Mutating a nanobody against a Deinococcus N-acetyltransferase

A methionine in a loop of this Deinococcus N-acetyltransferase was the landmark of the site, touched by both CDR1 and CDR2 of the starting nanobody. All structures and binding outcomes here were computed, and none was checked by experiment.

Target sequence: MSDITIRNQTELKHYEAVLNGEVVAFAEYRPLEGAVMFAHTEVNESIEGKGIGSALIRQALDETRAAGKWVIPMCPFVVGFIQRHPEYVEAVNPQHRRIFGI

Starting nanobody: QVQLQESGGGLVQAGGSLRLSCAVSGSGFVPLPMGWYRQAPGKQREFVASINVVGRINYRDSVKGRFTISRDNAKNTVYLQMNSLKPEDTAVYYCNAEVLYLEEPLPVFDYWGQGTQVTVSS

Folding the sequences together gives this model.
Amino acid sequence: MSDITIRNQTELKHYEAVLNGEVVAFAEYRPLEGAVMFAHTEVNESIEGKGIGSALIRQALDETRAAGKWVIPMCPFVVGFIQRHPEYVEAVNPQHRRIFGI
Amino acid sequence: QVQLQESGGGLVQAGGSLRLSCAVSGSGFVPLPMGWYRQAPGKQREFVASINVVGRINYRDSVKGRFTISRDNAKNTVYLQMNSLKPEDTAVYYCNAEVLYLEEPLPVFDYWGQGTQVTVSS
């Protein structure tokens, strides 16, 4: 049974995944006017390979798009997620896509 | 206000090594792709190496295996470690960065340093 909660800690400027009461992954961001810049993602070694990092990024990008804001993927984890899930390319400003390799 | 400052050039014997540095100074932006180009006398400027913000690297074929590009995002600095230098590597080396300004409309501008001379003697 997987009991994962993903939440946005707006005062800390990161999304976090919580498993059994423990933060096991986070994605740091910087809010900008019209955009959210995702600067750093960490996933605990103990939960690697379980899709938790991908679920974290999916929710973060979905919420950013729902807020009408561009995604600026400044970290490799988010770039990698978008490359594996091309439907998220449209979340990135078209003028930035070449720069991030997407 | 954005300035690129190269350092580390000089005279070195063939087979030797040099390390170039380029720091991007200023505020209100992030440098995204950073890289190195070079221009020998009488030739057009040519690409040497690039590294983007997420660590994707490209090299000119003739330097692959001898040169290593890296970056320190905390210092907005890119480095070029040049090993096994040959006289054909003699050139002025220019730092380049594409800079994203963090204010709407989030524009990207291209910046160049003034260059640093690398001379490889036989």
């Amino acid at each position: 049974m997987s009991d994962i909660t993903i939440r946005n800690q707006t005062e800390l400027k990161h999304y976090e995944a919580v498993l059994n009461g423990e933060v096991v992954a986070f994605a740091e961001y910087r809010p900008l006017e019209g955009a959210v810049m995702f600067a750093h993602t960490e996933v605990n070694e103990s939960i690697e390979g379980k899709g938790i990092g991908s679920a974290l990024i999916r929710q973060a990008l979905d919420e950013t798009r729902a807020a009408g804001k561009w995604v600026i993927p400044m970290c490799p984890f988010v770039v990698g997620f978008i490359q594996r899930h091309p439907e998220y390319v449209e979340a990135v400003n078209p003028q930035h896509r070449r720069i991030f390799g997407i | 206000q954005v300035q690129l400052q190269e350092s580390g050039g000089g005279l070195v014997q063939a087979g030797g090594s040099l390390r170039l540095s380029c720091a991007v100074s200023g505020s209100g932006f992030v440098p995204l792709p950073m890289g190195w180009y070079r221009q020998a006398p009488g030739k057009q400027r040519e690409f040497v190496a690039s590294i983007n913000v997420v660590g994707r690297i490209n090299y000119r074929d003739s330097v692959k295996g001898r040169f290593t590009i890296s970056r320190d995002n905390a210092k907005n600095t890119v480095y070029l470690q040049m090993n096994s230098l040959k006289p054909e590597d003699t050139a002025v080396y220019y730092c380049n960065a594409e800079v994203l300004y963090l204010e709407e409309p989030l524009p990207v501008f291209d910046y160049w340093g003034q260059g640093t001379q690398v001379t490889v003697s036989s």

Numbering runs sequentially along each chain and follows no antibody scheme. The methionine was target M74, which formed a hydrophobic patch with the helical residues I99 and F100. Binder V30, L32, P33 and V53 covered that patch, while CDR3 reached target L32, E33, I72, H96, R98 and I99. Each mutant was compared with the parent sequence, meaning the best design up to that point.

For the N58D mutant, predicted affinity stayed level with the parent sequence. Binder N58, in CDR2, had no steady contact with the target. The mutant could not be placed reliably, so the role of the added negative charge was unclear, and it was not kept.

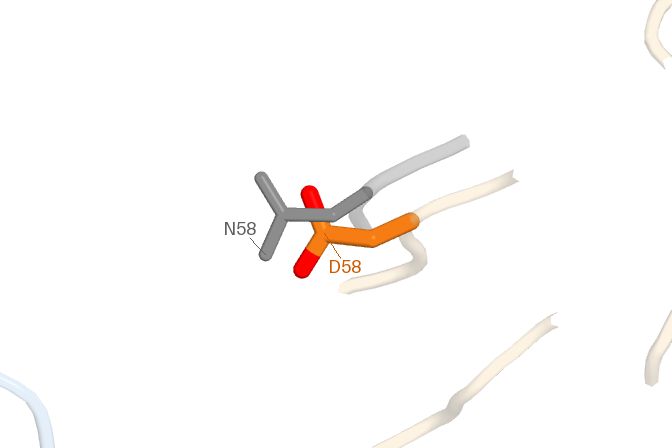
Binder N58D, with no target residue near enough to draw; close-ups show the old side chain in gray, the new one in orange and target residues in blue. Throughout, dashed lines are the polar contacts of just the one model drawn; only those that persist from model to model count as bonds in the text.

E104P in CDR3 produced tighter predicted binding and joined the parent sequence. Both the glutamate and the proline rested against target E33. Removing a negative charge beside another may have helped, as may proline's stiffening of the loop, but the contacts themselves did not change.

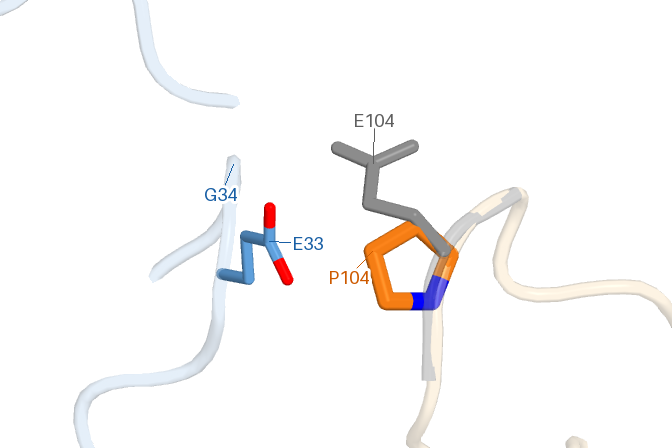
Binder E104P with target E33 and G34.

What V108A did to modelled binding was weaken it. This CDR3 valine had leaned on target I99, and the alanine mutant had no dependable pose. Alanine was probably too short to cover the isoleucine.

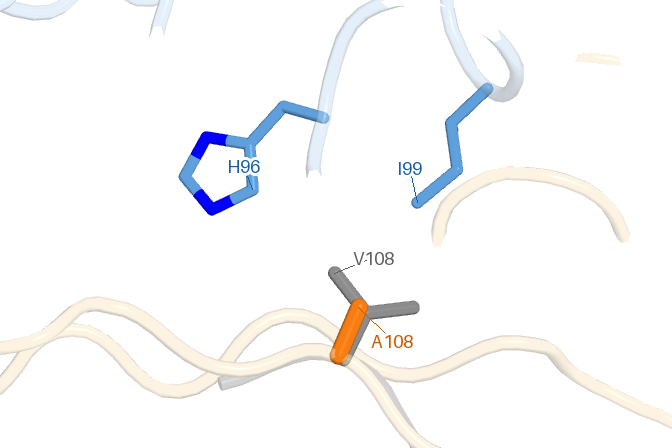
Binder V108A with target H96 and I99.

I'd call L106Q a heavy loser for predicted binding. Binder L106, also in CDR3, had lain against target H96 and hydrogen bonded to it through the backbone. The glutamine mutant could not be positioned with confidence. My reading was that a polar amide suited the largely hydrophobic surroundings, including target L32, A35 and I72, poorly.

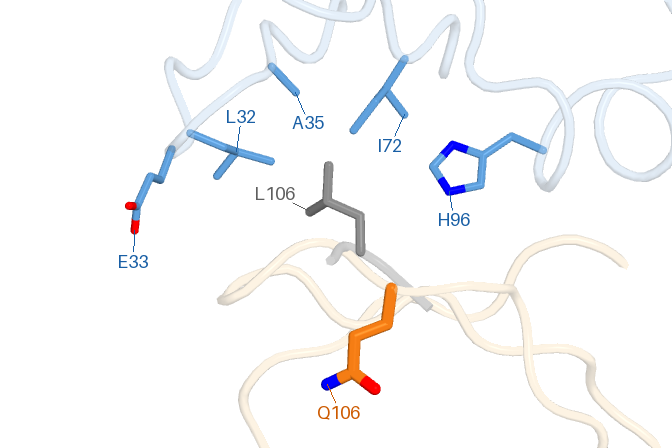
Binder L106Q, laid onto the earlier design's pose, with target L32, E33, A35, I72 and H96.

With V53L, predicted affinity fell. The CDR2 valine had sat against target M74 and F100, whereas the leucine mutant gave no trustworthy pose. Both residues are hydrophobic, so the trouble was probably the longer, differently branched side chain in a snug spot.

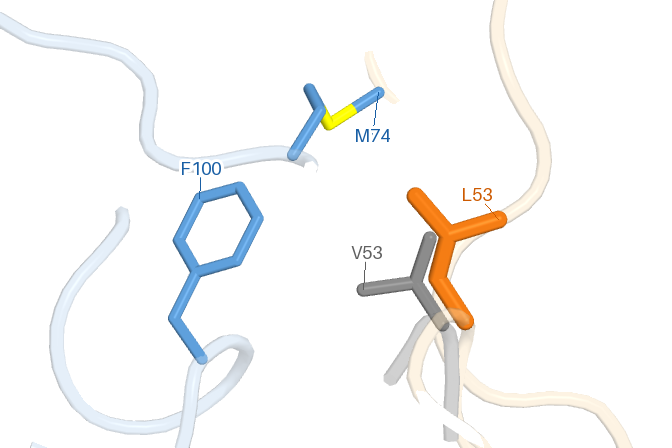
Binder V53L with target M74 and F100.

L106F gave tighter computed binding than the parent sequence and was carried forward. Phenylalanine kept the H96 contact and backbone hydrogen bond, and extended to target L32, A35 and I72. Binder L100 also gained contact with target F100. The broad ring seemed to fill this hydrophobic area more completely than leucine.

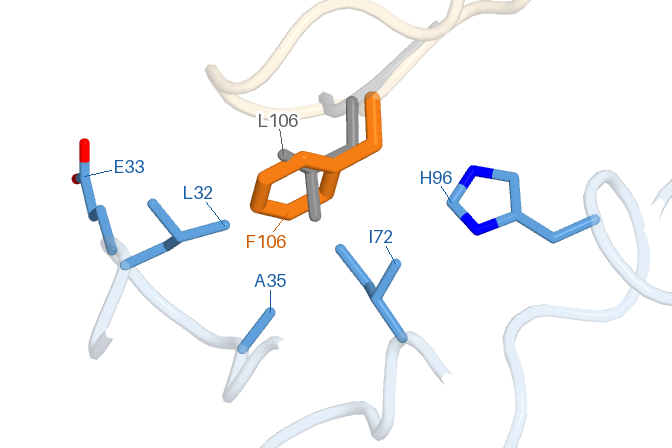
Binder L106F with target L32, E33, A35, I72 and H96.

F106M weakened predicted binding. Methionine retained target L32, A35 and the backbone hydrogen bond, but no longer lay against I72 or H96, and binder L100 lost target F100. A thin, flexible chain apparently could not span the same surface as the ring, so F106 stayed.

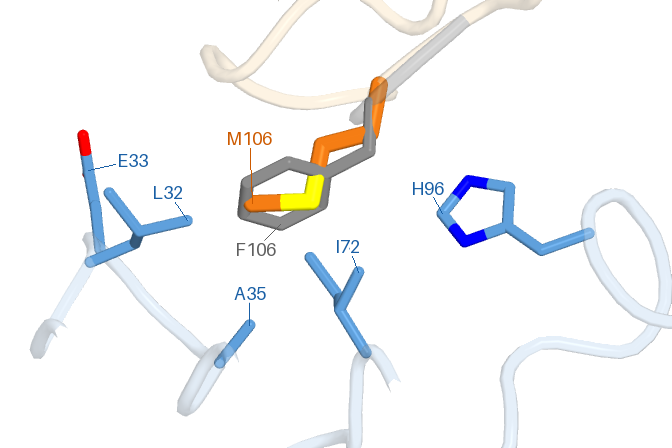
Binder F106M with target L32, E33, A35, I72 and H96.

I'd call P33L a winner for predicted binding, and it entered the parent sequence. The CDR1 proline had by then no steady target contact, and leucine only grazed target I99. More happened elsewhere: binder N52 gained a hydrogen bond to the I99 backbone and binder F106 reached target W70, although binder L100 lost target F100. Replacing the proline may have let the loops settle differently.

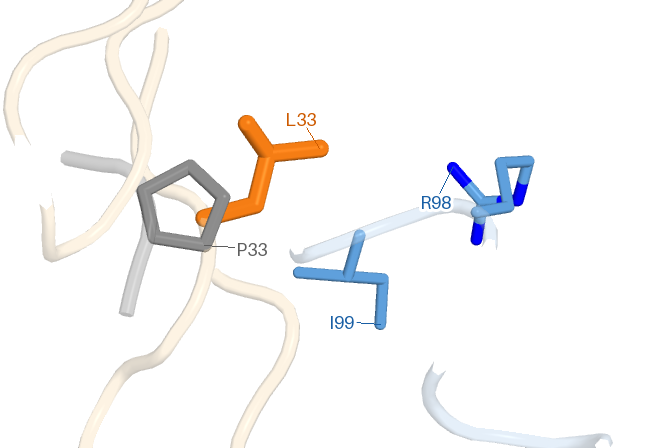
Binder P33L with target R98 and I99.

For the N52W mutant, expected affinity dropped. Tryptophan at this CDR2 position traded the hydrogen bond to the target I99 backbone for nonpolar contact with that residue. Binder V53 lost target F100, binder V54 lost target V79, and binder F106 lost target W70. Such scattered losses suggested that the bulky ring pushed the binder out of place.

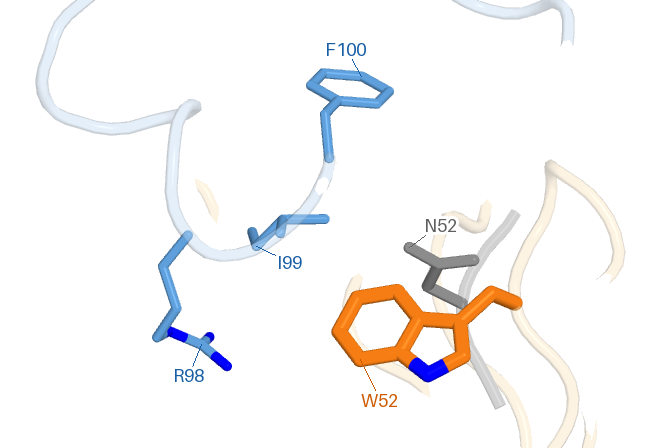
Binder N52W with target R98, I99 and F100.

N58K produced predicted binding equivalent to that of the parent sequence, which remained unchanged. Neither asparagine nor lysine held a steady target contact. With aspartate also neutral here, the position seemed indifferent to charge.

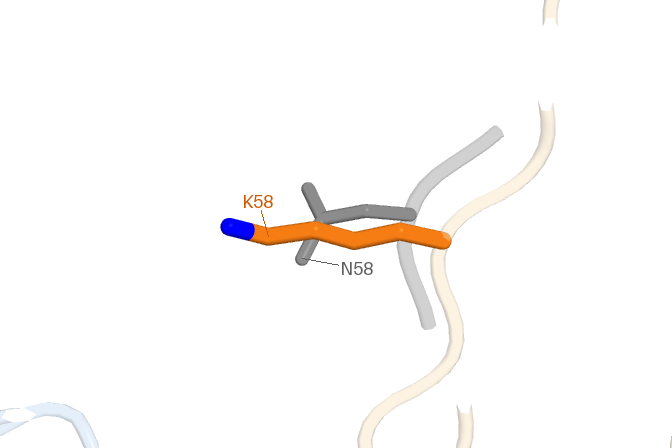
Binder N58K, with no target residue close enough to be drawn.

R56K left modelled binding as it was and was not adopted. The CDR2 arginine had just brushed target G101, and lysine made no lasting contact. That marginal touch apparently contributed little.

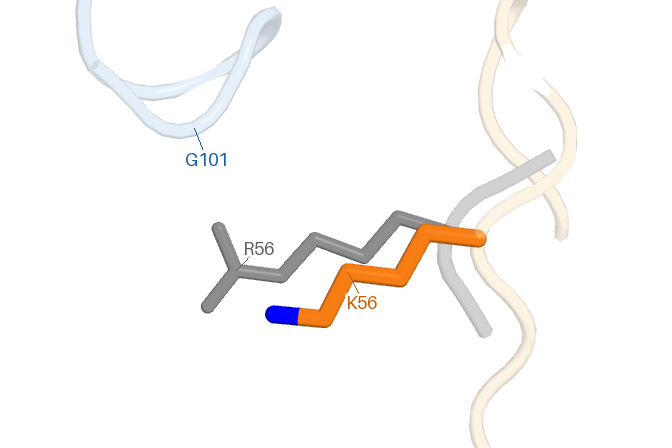
Binder R56K with target G101.

I'd call N58D/P104E/F106L neutral for predicted binding, so the parent sequence stood. D58 stayed clear of the target, and E104 met target E33 as proline had. L106 kept the backbone hydrogen bond to target H96 but gave up the ring's contacts with target L32, A35, W70 and I72, while binder V54 gained target M74.

The contacts did not readily explain how undoing two earlier improvements could cost so little. The new M74 contact may have compensated, or P104 and F106 may have mattered less once L33 was present.

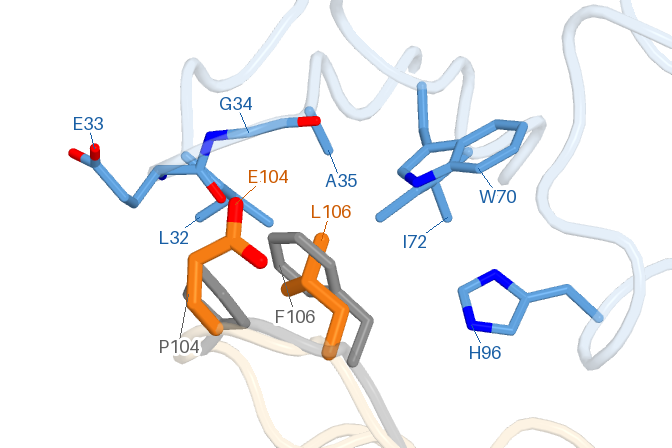
Binder F106L and P104E with target L32, E33, G34, A35, W70, I72 and H96.

With N52L, predicted affinity held level, and the mutation was not kept. Leucine replaced the hydrogen bond to the target I99 backbone with hydrophobic contact on I99. Binder V53 lost target F100, but binder V54 gained target M74. The hydrogen bond therefore looked replaceable, which pointed to size as the likelier problem with tryptophan.

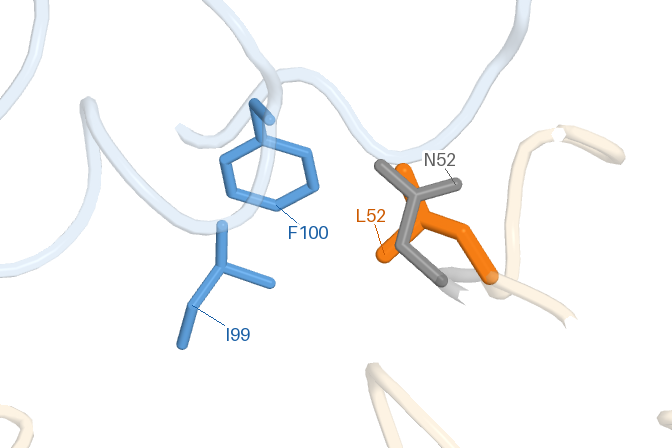
Binder N52L with target I99 and F100.

R56Y/L100A/V108S produced looser predicted binding. Where arginine had skimmed target G101, tyrosine lay against target V79 and Q83 and hydrogen bonded to Q83. Binder L32 also gained target H96, and binder V54 gained target M74. In CDR3, however, A100 kept target H96 but lost I72, and S108 left target I99 for a faint touch on Q95.

Shrinking those hydrophobic CDR3 residues plausibly outweighed the new contacts, in line with V108A, but the effects of the individual mutations could not be separated.

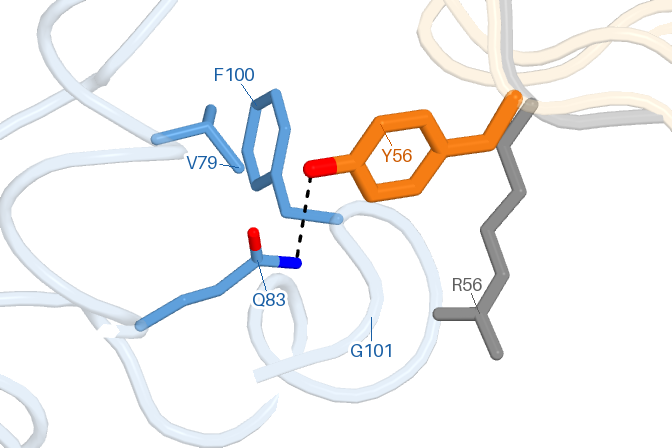
Binder R56Y with target V79, Q83, F100 and G101.

What L32E did to predicted binding was weaken it severely. Binder L32, in CDR1, had bridged target M74, I99 and F100. Glutamate still reached I99 and F100 but lost M74, and a new contact between binder L100 and target F100 did not make up for it. Burying a carboxylate among nonpolar side chains strips away its water with little in return, which likely explained the size of the loss.

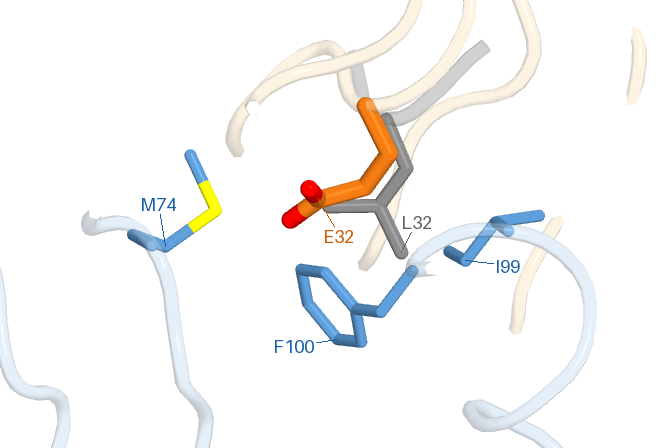
Binder L32E with target M74, I99 and F100.

I'd call F29I/R56S/N58K a winner for computed binding, and all three mutations passed into the parent sequence. None of the new side chains touched the target steadily, whether I29 in CDR1 or S56 and K58 in CDR2. The glancing contact of R56 with target G101 disappeared, binder V54 gained target M74, and binder L100 lost target I72. These shifts did not clearly explain the gain, and no single mutation could be credited, though N58K alone had been neutral.

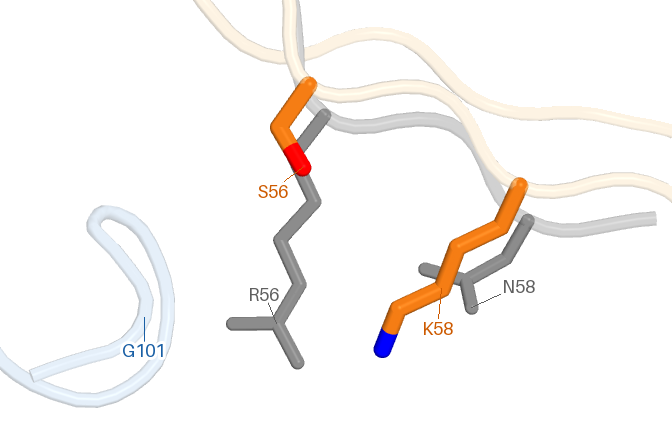
Binder R56S and N58K with target G101.

For the P107V mutant, predicted affinity was unchanged, and proline stayed. Either residue at this CDR3 position made only slight contact with target Q95. Binder L100 regained target I72 without evident benefit. The loop did not appear to depend on this proline.

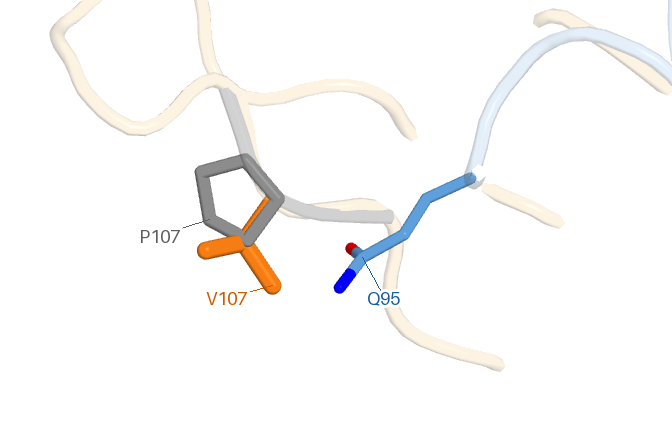
Binder P107V with target Q95.

E98I gave equivalent modelled binding and was not carried forward. The CDR3 glutamate had formed a salt bridge with target R98 while resting on target I99. Isoleucine kept only the I99 contact, and binder L100 picked up target I72. Either the salt bridge was worth little, as is common for exposed ones, or hydrophobic contact offset its loss.

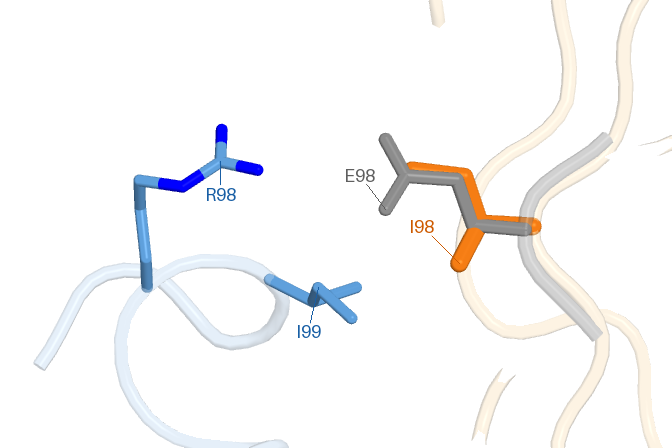
Binder E98I with target R98 and I99.

L32I left predicted binding where it was, so leucine remained. Isoleucine covered the same target M74, I99 and F100, and neighbouring binder L33 settled more firmly on I99. Taken with L32E, this suggested that the position needed hydrophobic character more than one exact shape.

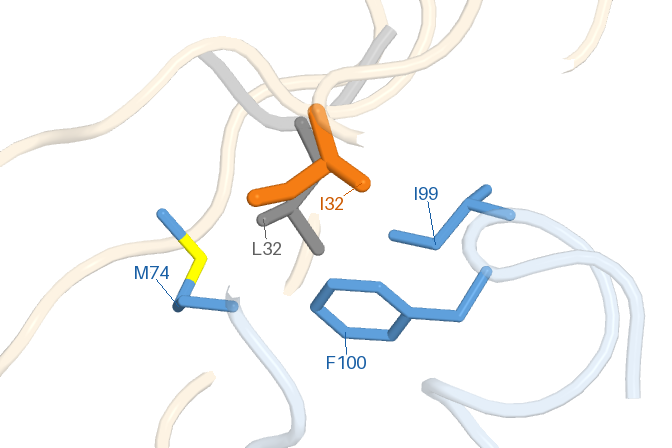
Binder L32I with target M74, I99 and F100.

The best design overall was the F29I/R56S/N58K mutant, which carried F29I/P33L/R56S/N58K/E104P/L106F relative to the start. Its predicted binding was far better than that of the starting nanobody, and its interface was modelled with confidence.

Final nanobody: QVQLQESGGGLVQAGGSLRLSCAVSGSGIVPLLMGWYRQAPGKQREFVASINVVGSIKYRDSVKGRFTISRDNAKNTVYLQMNSLKPEDTAVYYCNAEVLYLEPPFPVFDYWGQGTQVTVSS

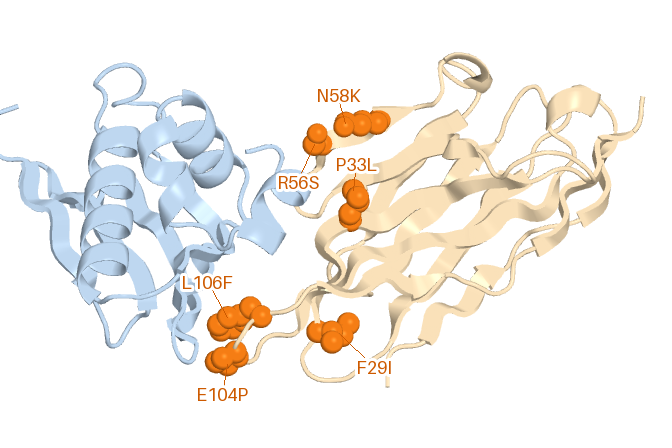
The whole final complex, with the target in pale blue, the binder in pale orange and side chains that differ from the start as orange spheres.

Above all, the predictions favored well-fitted hydrophobic cover for target M74, I99 and F100. That meant leucine or isoleucine at binder position 32 and valine at 53 and 108. Binder V30 added contact with target M74, and binder V54 lay across target M74, C75, P76 and V79, although neither was varied. Position 52 accepted either an asparagine bonding to the target I99 backbone or a leucine resting on I99.

In CDR3, the predictions favored a hydrophobic residue at binder position 106, facing target L32, A35 and I72, with its backbone bonded to target H96. Binder L100 also rested on H96, and the backbone of binder P105 bonded to target N93. Phenylalanine at 106 and proline at 104, beside target E33, each helped when introduced, though a mutant reverting both held level. Leucine was preferred to proline at binder position 33, while 58, 98 and 107 tolerated the substitutions tried.

The changes to avoid, by these predictions, were chiefly glutamate at binder position 32 and glutamine at 106. Methionine in place of F106, extra bulk such as tryptophan at 52 or leucine at 53, and a smaller side chain at 108 were also disfavored.